The target is a protein from Bacteroidota that contains a heavy-metal-associated (HMA) domain. Its sequence is MQVEKTANAMAKEGKTESFKVYGNCGMCERRIEGALKKVEGVYSADWDVDTKQLTVNYNPEVIQLKEIKQVVANAGHDSDEVRAKEEVYNNLPGCCQYERPVSNEGN

The site spans two helical stretches, their neighboring loops and the edge of a sheet. Facing it is an antibody Fv with a heavy chain (HC) and a light chain (LC), which starts as VH: QVQLQQPGAELVKPGASVKMSCKASGYTSTRAYETWVKQRPGQGLEWIGDIVPYNGNTNYNEKFKSKATLTVDTSSSTAYMQLRSLTSEDSAVYYCARVDIATIERGKYKEYWGQGTSVTVSS VL: DIVLTQSPVSLAVSLGQRATISCRASESLKHSHTIDLYWYQQKPGQAPKLLIYRASNLYSGIPARFSGSGSRTDFTLTIHPVEADDVATYYCQQIFIYPLTFGGGTKLEIK

Predicted complex (target, then binder):
């Protein structure tokens, strides 16, 4: 039951959270969502280019929200709580780059 | 306002190289990218590549990777495209365009075009 | 590479009537919500001018008589009512996958 519940959770019930992810275009959408598609415990990820909201459905027993935000940052996109490394951000395609929020640590 | 200035024409010989400019005035953004497009006489539009001015990162159409080199000079707000090993197939109008990334985040999209450089390859 | 096929190659429309231009993609241009298809107008001797971004969003300063619709592979630019100033060639462009590609163009004339 519980093992099958985890294995059968694709497009099924899980915890749903939304948070801001910075980006500008469909290449951004594909990059953000594609990075999360590979992650165990993430059932779905849907980023809206107009609202900048990433909605994730995930298993909180497998992965935490902060870890999901880190996956997005590792793909080069900042979120509300987690900043991408400068080098990774700067290597994004031109249409995926955006005006980054001001870094408190990295002036 | 942002204006992109390109030279109107370049006359070049087969086998030579040409380097054309795209100079931005009214430049206000910290984040933008510039894209380059080819159009042969009476033909459609063909994407060459793009460049991010503030760090020089490029993406090229594989068809043009051995033909075109995109560079920037941030001190003069000028992007450049160099075409090498010119043939008659390179005779075309070449447009630069600039997308202002900063305005996209405010829910506005701004895109600016140069008027094109006409390259004629003749012996 | 994604091939964009426009139809018709040319059309003639009476002033005040509707012009309909089709763009068909060889692969879906939609990932989840975002549809990466753009429409441009180009007049002789001029640079392309953006009309519609992401399939259906009207670019700033473009009259509301221009509209875009479609999903996945089938897209339409509609001009209604057609005005004399609309005589031009229209191109679709995808920015879904590198290399970025354009359709072959559709010439609009007034009858």
């Amino acid at each position: 039951m519980q093992v099958e519940k985890t294995a059968n959770a694709m497009a099924k019930e899980g915890k749903t959270e939304s948070f801001k992810v910075y980006g500008n275009c469909g290449m951004c959408e594909r990059r953000i969502e594609g990075a999360l598609k590979k992650v165990e415990g993430v059932y779905s990820a849907d980023w809206d280019v107009d609202t900048k909201q990433l909605t994730v459905n995930y298993n909180p027993e497998v992965i935490q929200l902060k870890e999901i935000k880190q996956v997005v940052a590792n793909a080069g996109h900042d979120s509300d709580e987690v900043r991408a490394k400068e080098e990774v951000y700067n290597n994004l395609p031109g249409c995926c780059q955006y005006e980054r929020p001001v870094s408190n640590e990295g002036n | 306002q942002v204006q992109l200035q390109q030279p109107g024409a370049e006359l070049v010989k087969p086998g030579a190289s040409v380097k054309m400019s795209c100079k931005a005035s009214g430049y206000t953004s910290t984040r933008a990218y510039e894209t380059w497009v080819k159009q042969r006489p009476g033909q459609g539009l063909e994407w060459i590549g793009d460049i991010v001015p503030y760090n020089g990162n490029t993406n090229y159409n594989e068809k043009f990777k051995s033909k075109a080199t995109l560079t920037v000079d941030t001190s003069s707000s000028t992007a450049y495209m160099q075409l090498r090993s010119l043939t008659s197939e390179d005779s075309a109008v070449y447009y630069c365009a600039r997308v202002d990334i900063a305005t996209i985040e405010r829910g506005k999209y701004k895109e600016y075009w140069g008027q094109g450089t006409s390259v004629t390859v003749s012996s | 590479d994604i091939v964009l096929t426009q139809s018709p190659v040319s059309l003639a429309v009476s002033l005040g009537q509707r012009a309909t231009i089709s763009c068909r993609a060889s692969e879906s241009l939609k990932h989840s919500h975002t549809i990466d298809l753009y429409w441009y107008q180009q007049k002789p001797g001029q640079a392309p001018k953006l009309l519609i971004y992401r399939a259906s969003n009207l670019y700033s300063g473009i009259p509301a008589r221009f509209s875009g619709s479609g999903s996945r592979t089938d897209f339409t630019l509609t001009i209604h009512p057609v005005e004399a100033d609309d005589v031009a060639t229209y191109y679709c462009q995808q920015i879904f996958i590198y290399p970025l590609t354009f359709g072959g163009g559709t010439k609009l004339e007034i009858k």

Numbering runs sequentially along each chain, without an antibody scheme. Binder residues carry HC or LC, and unprefixed residues belong to the target. All structures and binding effects here are model predictions, so experiments might show something different. Each mutant is made from, and compared with, the best design so far, called the template.

The first substitution is HC E105F, at a CDR-H3 glutamate that rests against Y98 and E99 and hydrogen-bonds to the E99 backbone. After it, the binder is predicted to hold the target more loosely than the template does. The mutant cannot be placed reliably, but one possible cost is that a phenylalanine side chain cannot form such a hydrogen bond.

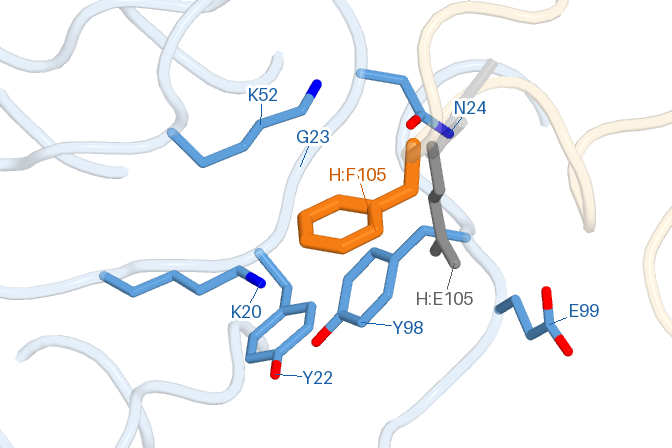
HC E105F near Y98 and E99, with the old side chain in gray, the new one in orange and target residues in blue. Throughout, dashed lines are the polar contacts of just the one model drawn; the discussion ignores those that don't recur across predictions.

HC Y33V replaces a CDR-H1 tyrosine that lies against G94 and C95. It seems from the model that this mutant binds far less strongly than the template. No dependable structure emerges to show why, and the tyrosine stays.

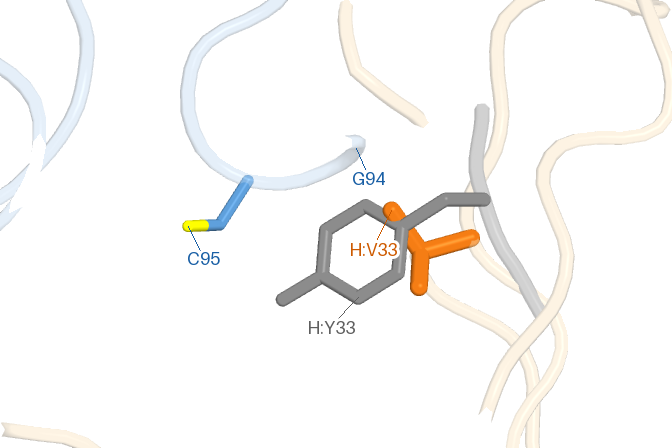
HC Y33V beside G94 and C95.

The next mutant combines HC G107S, LC N57R and LC Y98F. The first two positions have no lasting contact with the target, while the CDR-L3 tyrosine sits against M27 and P93. The computed verdict is improved binding, and all three enter the template. LC R57 forms a salt bridge with D50, HC S107 grazes the same aspartate, and LC F98 keeps the tyrosine's partners. The new charge pair is a plausible contributor, though the three effects cannot be separated.

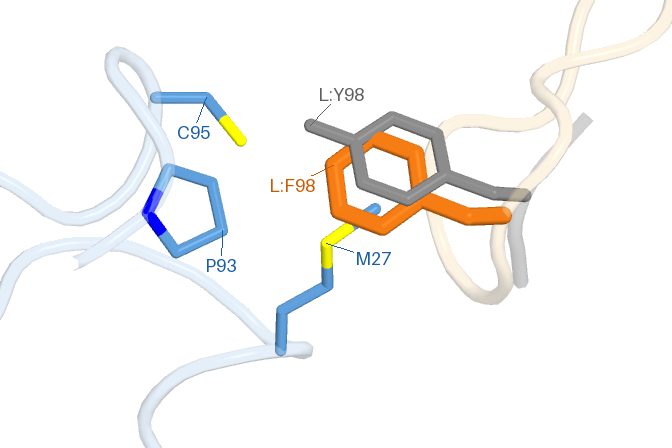
LC Y98F with M27, P93 and C95.

LC F98K puts lysine in place of that phenylalanine on M27 and P93. With it, the binder is expected to hold the target less firmly, so it is dropped. Its placement is uncertain, but a charged amine probably suits these nonpolar neighbors poorly.

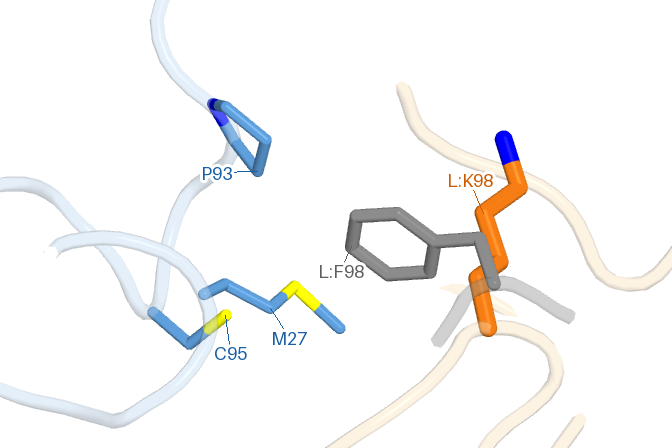
LC F98K with M27, P93 and C95.

HC I101F changes a CDR-H3 isoleucine that leans on Q97 and Y98. After this substitution, the modelled grip is tighter than the template's, and it is carried forward. The ring only brushes Q97, while HC N57 gains a hydrogen bond to the L92 backbone. Meanwhile E99 loses a backbone hydrogen bond with HC E105 and a salt bridge with HC R106, but also escapes the like charge of HC E105. That relief may help, although these mixed changes offer no clear explanation.

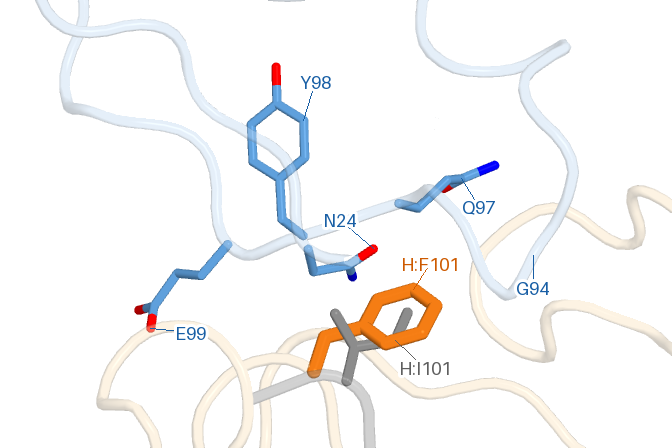
HC I101F among N24, G94, Q97, Y98 and E99.

Next door, HC A102P replaces an alanine in glancing contact with E99. This mutant appears in the prediction to bind about as strongly as the template, which is kept. The proline settles against N24, but hydrogen bonds from HC R31 to Q97 and from LC S32 to E33 disappear, so gain and loss may cancel.

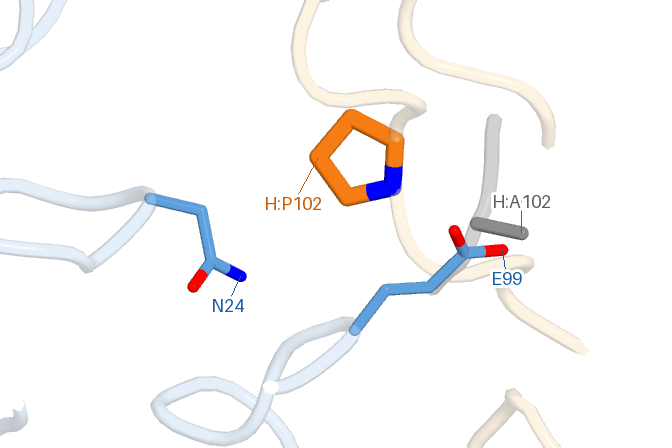
HC A102P with N24 and E99.

HC I104S, LC T34Y and LC F98Y come together. The isoleucine has no persistent partner, the CDR-L1 threonine touches G26 and hydrogen-bonds to E29 through both backbone and side chain, and the phenylalanine covers M27 and P93. The predicted verdict is weaker binding, and none is kept.

HC S104 stays clear of the target, and LC Y98 retains both neighbors. LC Y34 lies against G26 and V49 and bonds to the backbone of C25 and G26, but no longer to E29. Nearby, LC H31 trades its bond to E33 for one to G26, and LC H33 loses its backbone bond to E29. Disruption of this network could explain the result, though no substitution can be blamed alone.

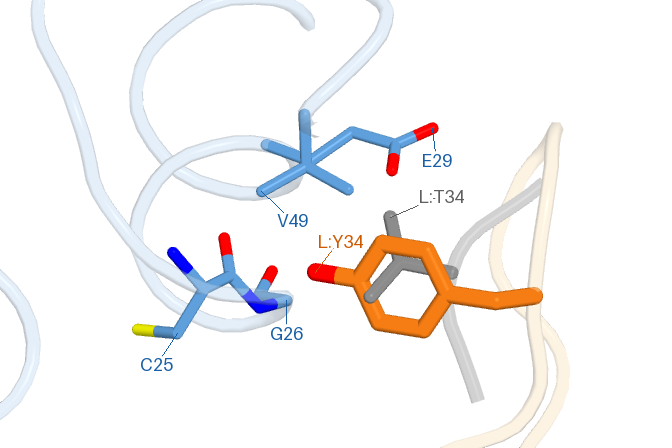
LC T34Y with C25, G26, E29 and V49.

HC Y33P returns to the tyrosine on G94 and C95. With proline there, the binder is computed to hold the target about as firmly, and the template is unchanged. Proline keeps only the G94 contact. HC S29 gains a hydrogen bond to E99 and the LC S32 backbone gains one to E29, while HC N57 lets go of L92. An aromatic ring therefore seems dispensable here. The contacts do not settle why valine fares so differently, and the two are tested on different templates.

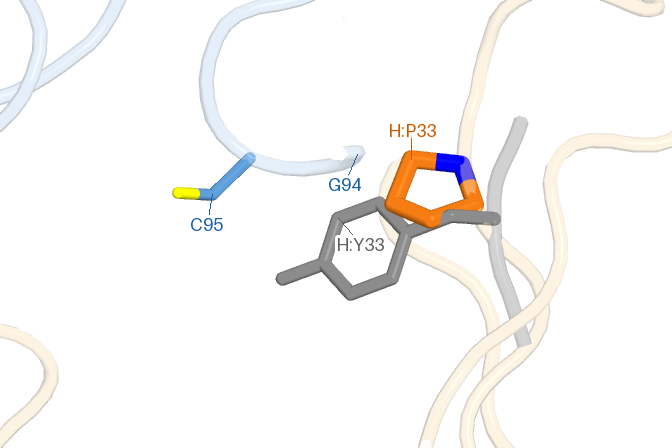
HC Y33P beside G94 and C95.

LC H33K alters a CDR-L1 histidine that touches and hydrogen-bonds to D46, with its backbone bonded to E29. After the substitution, the binder is predicted to hold on more tightly, and this becomes the template. Lysine keeps the backbone bond and forms salt bridges with both D46 and D48, while LC S32 adds a backbone bond to E29. A long, positively charged side chain probably serves this acidic pair better than histidine, which is mostly uncharged at neutral pH.

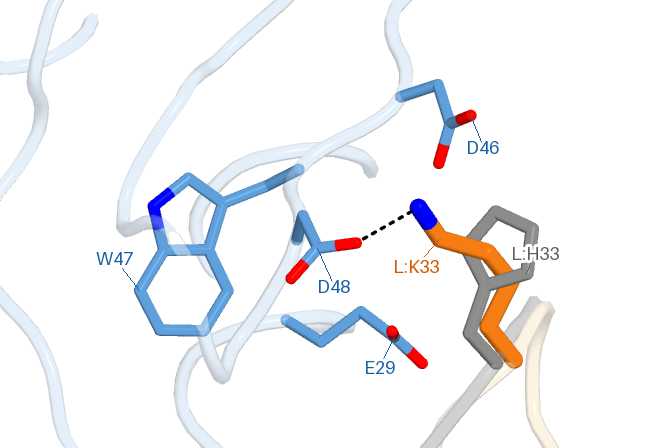
LC H33K with E29, D46, W47 and D48.

Another mutant joins LC S32Y, LC D36L and LC R54M. The serine hydrogen-bonds to E29 and E33, and the aspartate to the G26 backbone. The CDR-L2 arginine bonds to the N24 backbone, rests on V49 and pairs with D50. In the model, this mutant seems to bind far less strongly and is discarded. It yields no trustworthy structure. Swapping several polar partners for more hydrophobic ones is a likely cause, but each one's share is unknown.

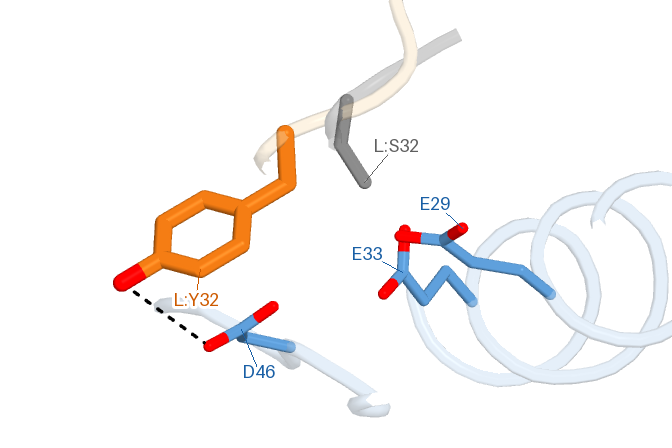
LC S32Y with E29, E33 and D46.

LC F98Q exchanges the ring on M27 and P93 for glutamine. The computed verdict is worsened binding, so phenylalanine remains. Glutamine reaches M27 but not P93, and LC I97 picks up a contact with R30. Together with the lysine result, this suggests that the patch prefers a broad nonpolar face to a flexible polar chain.

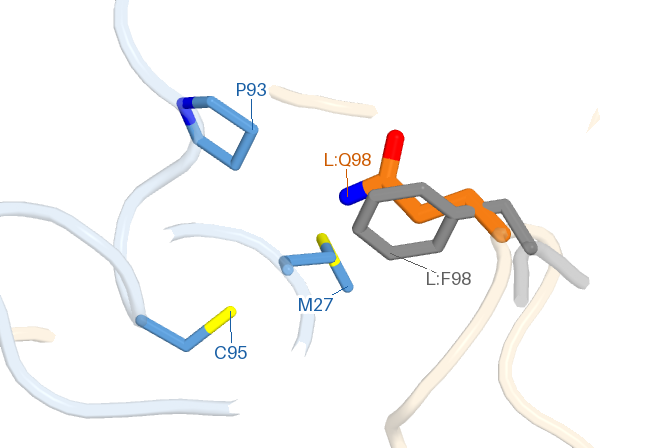
LC F98Q with M27, P93 and C95.

LC H31Y replaces a histidine that lies along E29, R30 and E33 and hydrogen-bonds to E33. With tyrosine, the binder is expected to hold the target more firmly, and the substitution joins the template. The new ring rests on R30 and E33 without that hydrogen bond. It may cover this helix surface better, but the contacts alone do not account for the gain.

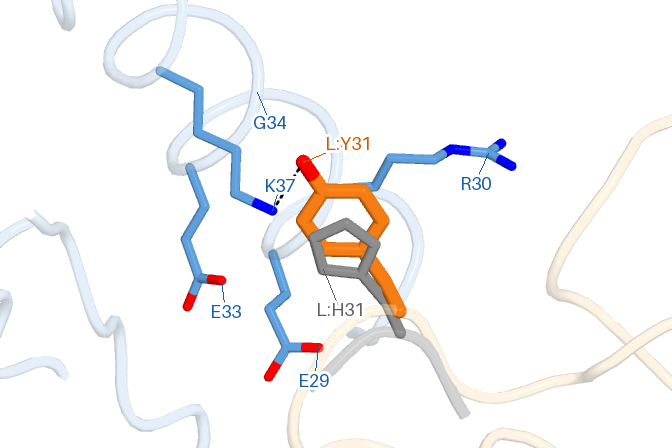
LC H31Y with E29, R30, E33, G34 and K37.

LC K33H restores histidine where lysine bridges D46 and D48. After this reversal, the modelled hold is far looser than the template's, so lysine stays. Histidine touches and hydrogen-bonds to D46, but both salt bridges vanish, and LC S32 loses its backbone bond to E29 and its bond to E33. The swap in both directions supports a role for positive charge here.

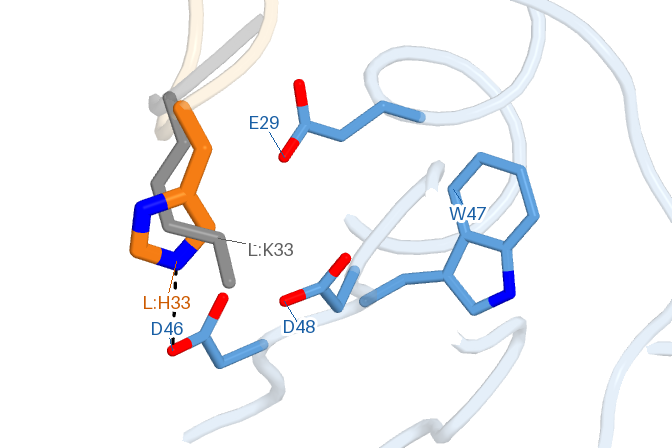
LC K33H with E29, D46, W47 and D48.

HC S107Q lengthens a serine that skims D50 and K52. The prediction suggests that this mutant binds about as strongly as the template, which keeps its serine. Glutamine also makes only faint contact with D50, so this position probably contributes little directly.

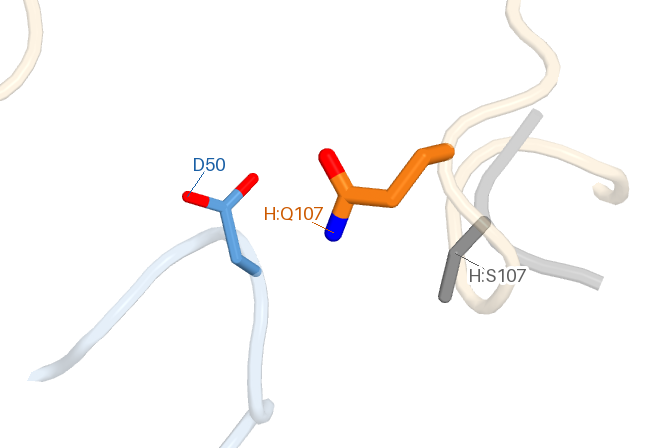
HC S107Q near D50, with the old binder laid onto the new pose.

HC R106S removes an arginine that has no steady contact in the current template. The predicted verdict is essentially unchanged binding, and the substitution is not adopted. Serine finds no partner either, which likely explains the indifference, although HC T30 loses a hydrogen bond to E99.

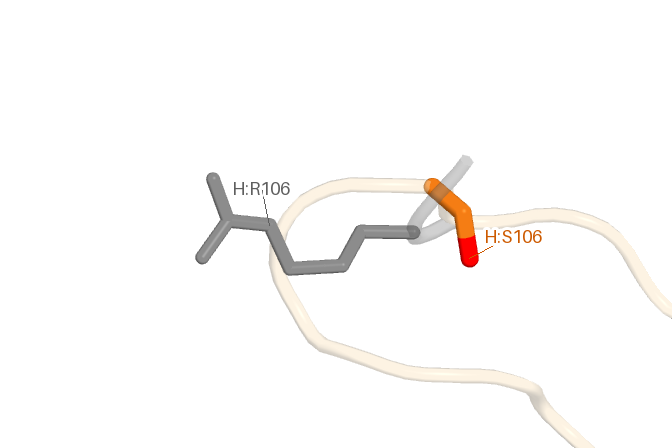
HC R106S, with no target residue close enough to be drawn.

The best design overall carries HC I101F and HC G107S together with LC H31Y, LC H33K, LC N57R and LC Y98F. It is predicted to bind far better than the starting antibody, and its interface is modelled with confidence. Its sequence is VH: QVQLQQPGAELVKPGASVKMSCKASGYTSTRAYETWVKQRPGQGLEWIGDIVPYNGNTNYNEKFKSKATLTVDTSSSTAYMQLRSLTSEDSAVYYCARVDFATIERSKYKEYWGQGTSVTVSS VL: DIVLTQSPVSLAVSLGQRATISCRASESLKYSKTIDLYWYQQKPGQAPKLLIYRASRLYSGIPARFSGSGSRTDFTLTIHPVEADDVATYYCQQIFIFPLTFGGGTKLEIK

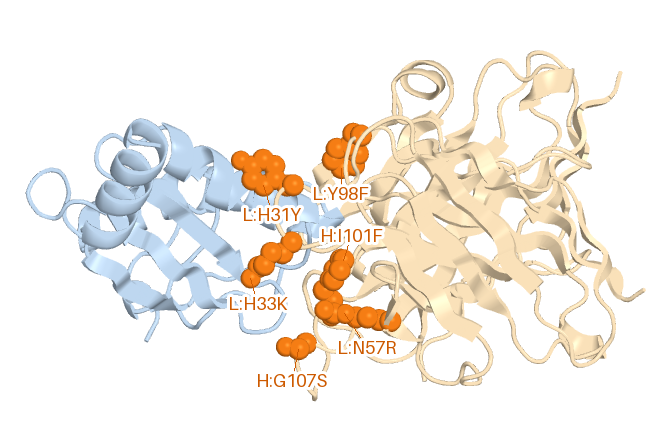
The final complex, with the target in pale blue, the binder in pale orange and side chains that differ from the start as orange spheres.

Against this target, the predictions favor positive charge facing the aspartates: lysine at LC 33 for D46 and D48, and arginines at LC 54 and LC 57 for D50, although neither arginine is tested alone. The favored design also keeps small polar residues at LC 32 and LC 34 to bond with E29, and aspartate at LC 36 for the G26 backbone.

Aromatic rings are preferred at LC 31, where tyrosine covers R30 and E33, at LC 98, where phenylalanine meets M27 and P93, and at HC 101, where phenylalanine ends up against N24 and C95. HC 102, HC 106 and HC 107 tolerate the single substitutions tried. The predictions argue against histidine at LC 33, lysine or glutamine at LC 98, valine at HC 33 and phenylalanine at HC 105, and against combinations that trade the light chain's hydrogen-bonding residues for bulkier or more hydrophobic ones.